Researcher: The target is a SnoaL-like domain-containing protein from Actinomycetes: MGTFMTDTDTAADSAVRSGSPDSAVDRVADFYGAYVDAVSDGTDDLGTELRAHYLTEDFRQRLAAWEEANHADGVLRAQDVPTRWEVRYHDSGAGHLFTTVTLTWGTGPDAGHTRLAVQSDLGTKLISDIEEG

The starting binder is a nanobody: QVQLVESGGGLVQAGGSLRLSCAASGFTSRYPSRGWYRQAPGKQRELVAAISGLGYTNYADFVKGRFTISRGNAKNTVYLQMNSLSVEDTAVYYCATSLGPSRNGGEFDYWGQGTQVTVSS

Backbone model:
């Protein structure tokens, strides 16, 4: 996500963000972008609705169990909201897509990073697993 | 510039309750981690309670369910509800905040001036 300018973008970097609803990689990015934004407001059920829309039912149940045991948000594997997110294609096969989601904590040279291995079902485009690692 | 102002301290009898408040201004984080620390004379400052940006709470072992940290309706105020107070809770209580998020709850960057809590037997 680039910096937004109001009046005088020099057009040296014409920021374009695009995606396809038929792309499982794009759906992972859509989920993390919306989810991070929704939970950073700290106010509502939008994060829960995003989980229902983007995650398989089975995975949502496993997330709830993990969160109970670990006292943290299972999508982010954290107690805080990251400052940045990045989704990168990793691998696909046997009807699944694997992406690496990198979350950034804080700003500047001391920022921390977490990498999550995200599995999606290519048929439904739903996320079916998130593991740290 | 970050400013933290504690209030709600005072004198209370053992077994009683107090509610501490901390108003914050001057920071740009949406929901910074917030905390309450205390320091008794001759002792080191110690964590009492913390609440993360996503609302996860952590308490020192000595709290034993007696205190509750919470946020106000606006993100700029944090509370510490202290019940079943004992003389061992006598201390200056400091509000703290982090500037930015950390994965597992961060060390705090800014501190208030403190508010005295005195518990009489």

Where does it sit?

Modeller: Its CDR2 and CDR3 loops meet around a target loop carrying Gln79 and Asp80, while CDR1 reaches an acidic patch at target Asp37 and Asp41. Numbering runs sequentially along each chain, not by an antibody scheme. All the structures and outcomes here are predicted rather than measured.

Researcher: What does p.Ser33Met/p.Ser52Asp/p.Gly105Asn do to the nanobody?

Modeller: It is expected to hurt badly, so the starting design remains the template, the best design so far. Binder Ser33 in CDR1 hydrogen-bonds to target Asp80, and Ser52 in CDR2 to the backbone of target Gln79. The mutant cannot be placed reliably, so I can only infer that losing these hydroxyls or adding an acid near Asp80 is costly.

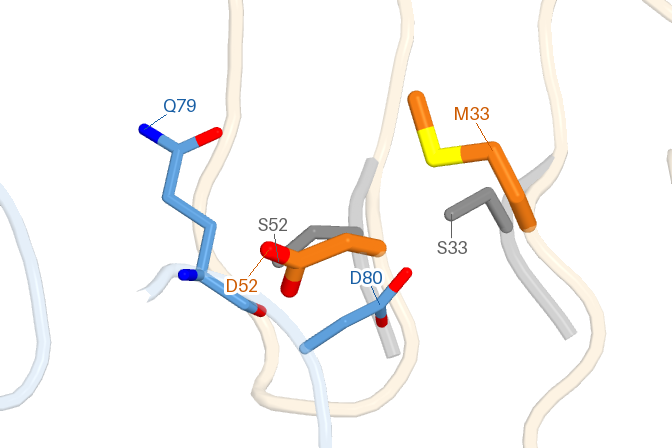
Replacements p.Ser52Asp/p.Ser33Met are laid onto the template's pose by target Gln79 and Asp80, with old side chains gray, new ones orange and target residues blue. The close-ups each come from a single predicted structure, whose polar contacts are dashed; a bond that most other predictions lack is treated as absent in the text.

Researcher: And p.Gly100Val, in CDR3?

Modeller: That is expected to help, and it joins the template. Glycine has no steady contact, while valine just brushes target Gly106, and binder Tyr31 loses a hydrogen bond. These contacts don't explain the gain, though valine may stiffen the loop.

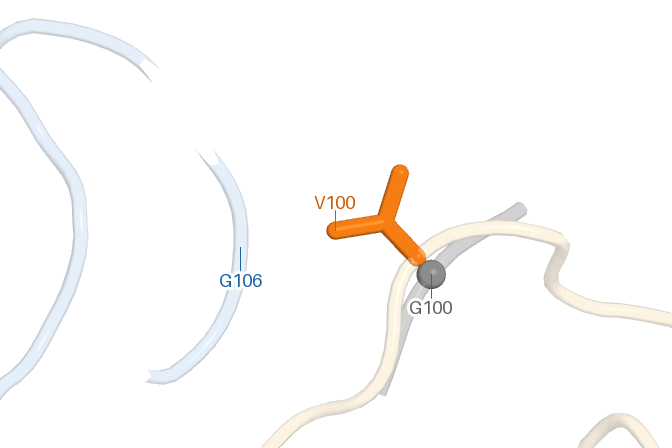
Replacement p.Gly100Val is shown with target Gly106.

Researcher: What about p.Ser52Tyr/p.Leu54Ser/p.Arg103Leu?

Modeller: This mutant is expected to hurt a great deal. Binder Leu54 lies against target Val39, Asp73 and Gln79 through Val81, packing that the small serine loses. Leucine at 103 still meets target Trp105 but lacks arginine's bonds to Arg77 and Glu132, and Tyr52 drops the hydrogen bond to target Gln79. Any of these could contribute.

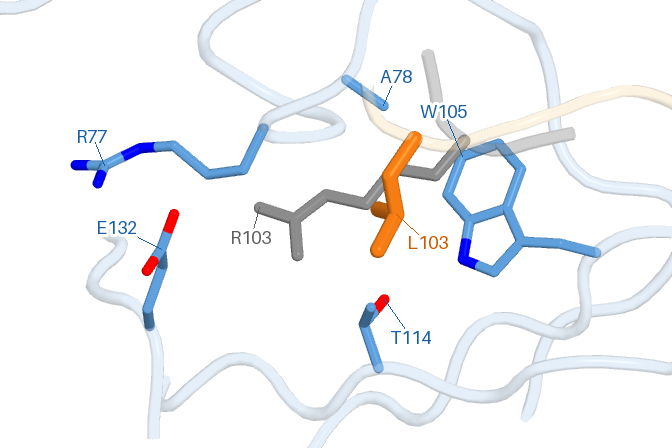
Replacement p.Arg103Leu is shown with target Arg77, Trp105, Thr114 and Glu132.

Researcher: How does p.Tyr56Trp/p.Asn58Gln/p.Arg103Tyr fare?

Modeller: It is expected to hurt severely. In the template, CDR2's Tyr56 rests along target His71 to Asp73 and hydrogen-bonds to the backbone there, while binder Asn58 is peripheral. Larger rings at 56 and 103 may fit poorly, but there is no dependable pose to show it.

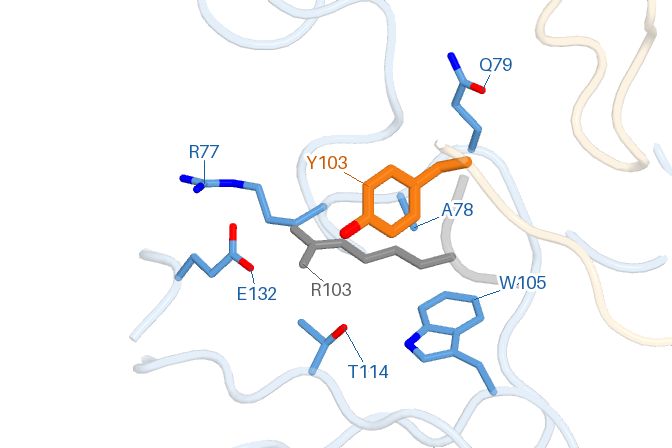
Replacement p.Arg103Tyr is laid onto the template's pose near target Arg77, Trp105 and Glu132.

Researcher: And p.Ser29Phe/p.Ser98Glu/p.Arg103Pro/p.Asn104Gln?

Modeller: Together they are expected to help, and all four enter the template. Phe29 gives CDR1 a new contact with target Thr83. Pro103 gives up the salt bridge to target Glu132 but keeps the backbone bond to Gln79 and the contact with Trp105. Gln104 stays marginal, and Glu98 sits near the like-charged target Asp80. Added packing and a more rigid CDR3 may outweigh the costs, though no replacement is isolated.

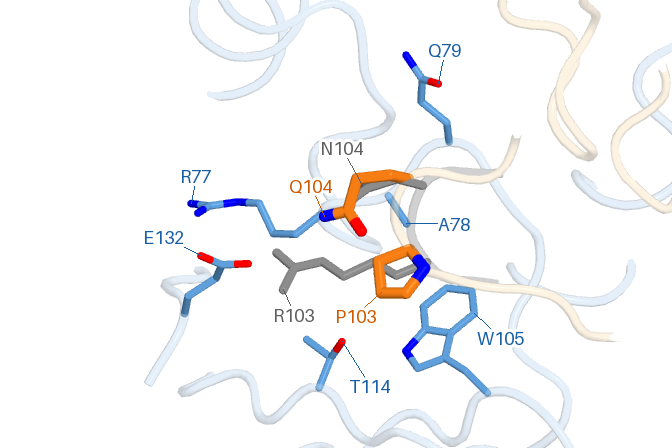
Replacements p.Arg103Pro/p.Asn104Gln appear with target Gln79, Trp105 and Glu132.

Researcher: What follows from p.Ser52Thr/p.Tyr56Phe/p.Ser102Gly/p.Pro103Arg?

Modeller: That combination is expected to hurt. Arginine regains target Glu132, and Thr52 and Gly102 keep the existing bonds. However, phenylalanine lacks the hydroxyl that bonds to the backbone of target Ala72 and Asp73, and binder Ser33 lets go of target Asp80. The salt bridge apparently cannot compensate.

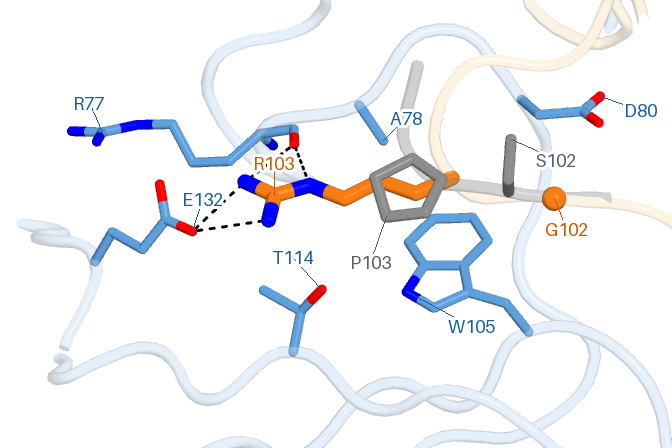
Replacements p.Pro103Arg/p.Ser102Gly appear with target Asp80, Trp105 and Glu132.

Researcher: And p.Gly53Glu/p.Pro101Asp/p.Pro103Glu?

Modeller: These are expected to hurt greatly. In the template, the Gly53 backbone bonds to target Asp80, and the prolines rest on target Thr83 and Trp105. No trustworthy pose emerges for the mutant. Three new acids around Asp80 plausibly repel it, and removing the prolines may loosen CDR3.

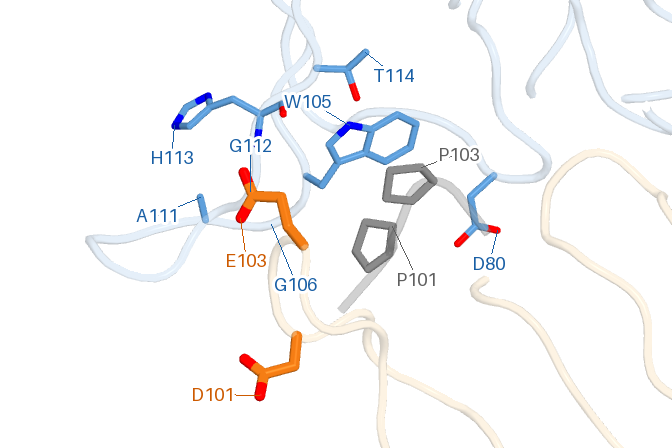
Replacements p.Pro103Glu/p.Pro101Asp are laid onto the template's pose near target Asp80, Trp105 and Gly106.

Researcher: What does p.Leu54Lys do alone?

Modeller: It is expected to hurt. Lysine keeps most of leucine's contacts and forms a salt bridge with target Asp73, but stops packing against Asp80, while binder Arg30 loses its bridge to target Asp41. Partly burying a charge beside two target valines probably costs more than the new pairing returns.

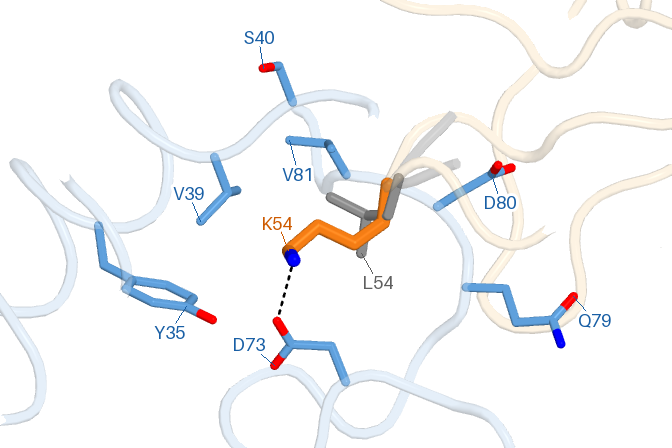
Replacement p.Leu54Lys is shown among target Val39, Asp73, Asp80 and Val81.

Researcher: And p.Arg30Leu?

Modeller: It is expected to make little difference, and the template keeps arginine. The salt bridges to target Asp37 and Asp41 give way to a glancing contact with Ser40, and binder Phe29 leaves target Thr83. Those bridges seem to add little, perhaps because water competes for the charges.

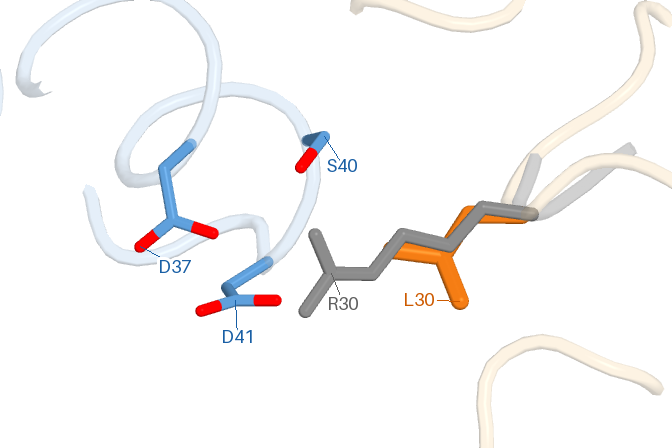
Replacement p.Arg30Leu is shown with target Asp37, Ser40 and Asp41.

Researcher: How about p.Ser102Tyr/p.Pro103Val/p.Gln104Tyr/p.Gly105Arg?

Modeller: Rewriting that CDR3 stretch is expected to hurt badly. Positions 102 and 103 lose their backbone bonds to target Asp80 and Gln79, and the new residues at most graze the target. CDR1 and CDR2 shed contacts too, suggesting that the bulkier loop unsettles the whole fit.

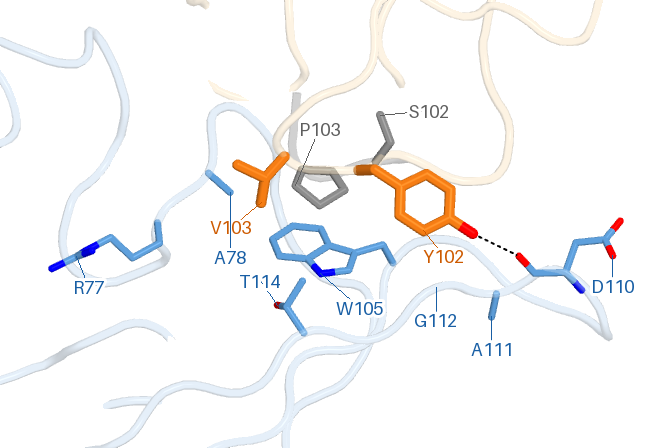
Replacements p.Pro103Val/p.Ser102Tyr appear with target Arg77, Trp105 and Gly112.

Researcher: And p.Ser33Lys/p.Leu54Asn/p.Gln104His?

Modeller: This mutant is expected to hurt substantially. Lys33 loses serine's hydrogen bond and scarcely meets target Asp80, despite the opposite charge. Asn54 holds target Gln79 but loses Val39, Asp73 and Val81, while His104 stays marginal. Lost nonpolar packing is again a likely contributor.

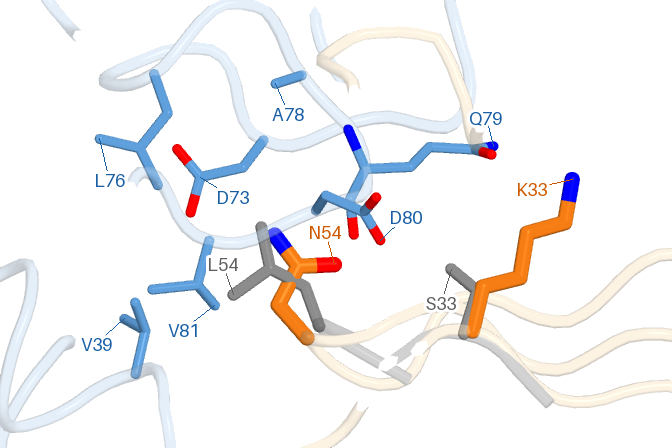
Replacements p.Leu54Asn/p.Ser33Lys appear with target Val39, Gln79, Asp80 and Val81.

Researcher: What of p.Tyr31Lys/p.Ser102Asp/p.Pro103Thr?

Modeller: It is expected to hurt by a wide margin. Lys31 keeps tyrosine's contact with target Ser40 but not Asp41. The backbone bonds at 102 and 103 survive, yet Asp102 puts a negative charge beside target Asp80, so repulsion may share the blame.

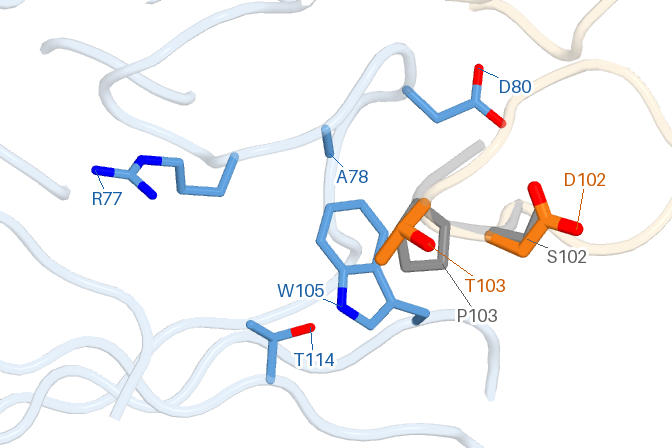
Replacements p.Pro103Thr/p.Ser102Asp appear with target Asp80 and Trp105.

Researcher: And p.Pro32Leu/p.Leu99Ser/p.Gly106Tyr?

Modeller: These are expected to help, and the mutant becomes the template. Where glycine has no lasting contact, binder Tyr106 lies against target Gln79 and hydrogen-bonds to it. Binder Leu54 also gains target Leu76. Positions 32 and 99 make no steady contact before or after, but they could shape the loops, so tyrosine cannot take sole credit.

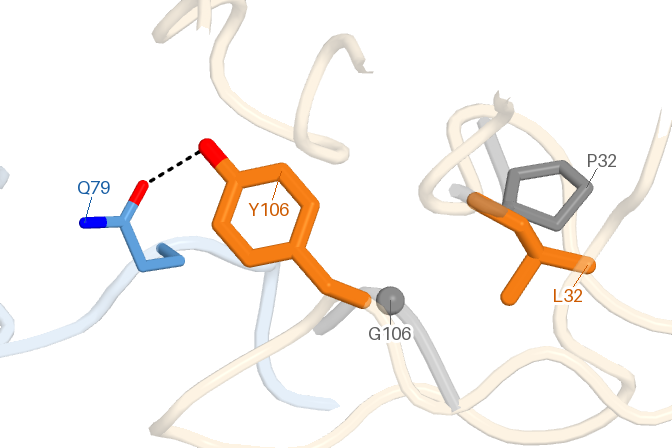
Replacements p.Gly106Tyr/p.Pro32Leu appear with target Gln79.

Researcher: What happens with p.Arg30His/p.Pro101Leu/p.Pro103Met?

Modeller: They are expected to hurt heavily. Met103 touches target Trp105 and Thr114 but loses the backbone bond to Gln79. Leu101 loses target Thr83, His30 lacks the bridge to target Asp41, and binder Phe29 loses packing too. Since position 30 tolerates leucine, I suspect the proline replacements more.

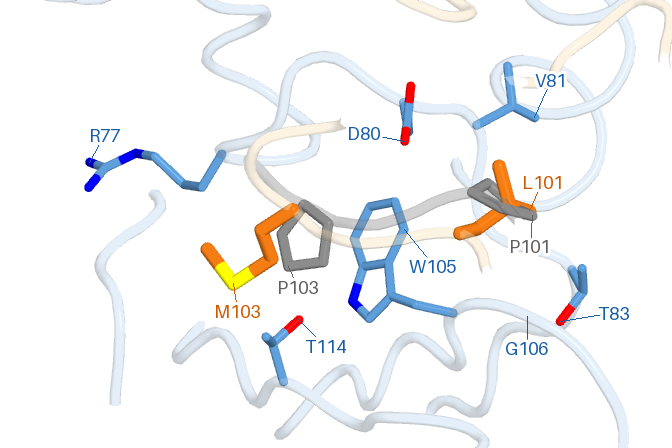
Replacements p.Pro103Met/p.Pro101Leu appear with target Asp80, Thr83, Trp105 and Thr114.

Researcher: And p.Ser33His/p.Ser102Arg/p.Gly105Lys?

Modeller: That mutant is expected to hurt. His33 and the Arg102 backbone preserve the bonds to target Asp80, but neither added positive charge finds a salt bridge. Lys105 loses glycine's faint contacts, and binder Leu54 leaves target Leu76. These small shifts explain the result only partly.

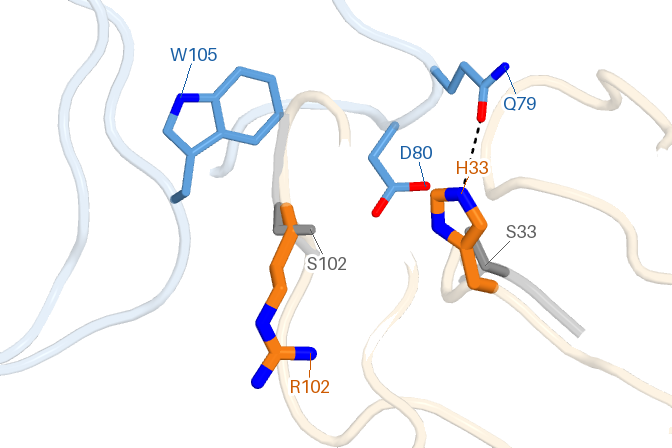
Replacements p.Ser33His/p.Ser102Arg appear with target Gln79, Asp80 and Trp105.

Researcher: Which design comes out best overall?

Modeller: The one carrying p.Ser29Phe/p.Pro32Leu/p.Ser98Glu/p.Leu99Ser/p.Gly100Val/p.Arg103Pro/p.Asn104Gln/p.Gly106Tyr. It is predicted to bind far better than the start, with a confidently modelled interface.

Its sequence is: QVQLVESGGGLVQAGGSLRLSCAASGFTFRYLSRGWYRQAPGKQRELVAAISGLGYTNYADFVKGRFTISRGNAKNTVYLQMNSLSVEDTAVYYCATESVPSPQGYEFDYWGQGTQVTVSS

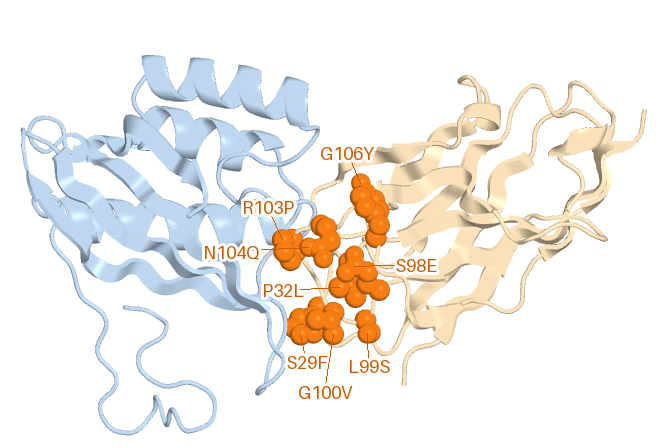
The final complex shows the target in pale blue and the binder in pale orange, with side chains that differ from the start as orange spheres.

Researcher: So what does this target want from a binder?

Modeller: The predictions favor a close grip on target Gln79 and Asp80, much of it through the binder's backbone at 53, 54, 102 and 103. Around that loop they favor small, neutral binder residues at 33, 52, 53 and 102, a nonpolar leucine at 54, and tyrosines at 56 and 106 that both pack and hydrogen-bond. Valine at 100 and prolines at 101 and 103 may hold CDR3 in shape, while Phe29 extends the packing. Only positions 30, 54 and 100 are changed singly, so the other preferences are less certain.

The predictions disfavor polar or charged residues at 54, further acids near target Asp80, and bulky rewrites of the CDR3 tip. Salt bridges at 30 and 103 appear dispensable, and seem a poor trade for packing or backbone hydrogen bonds.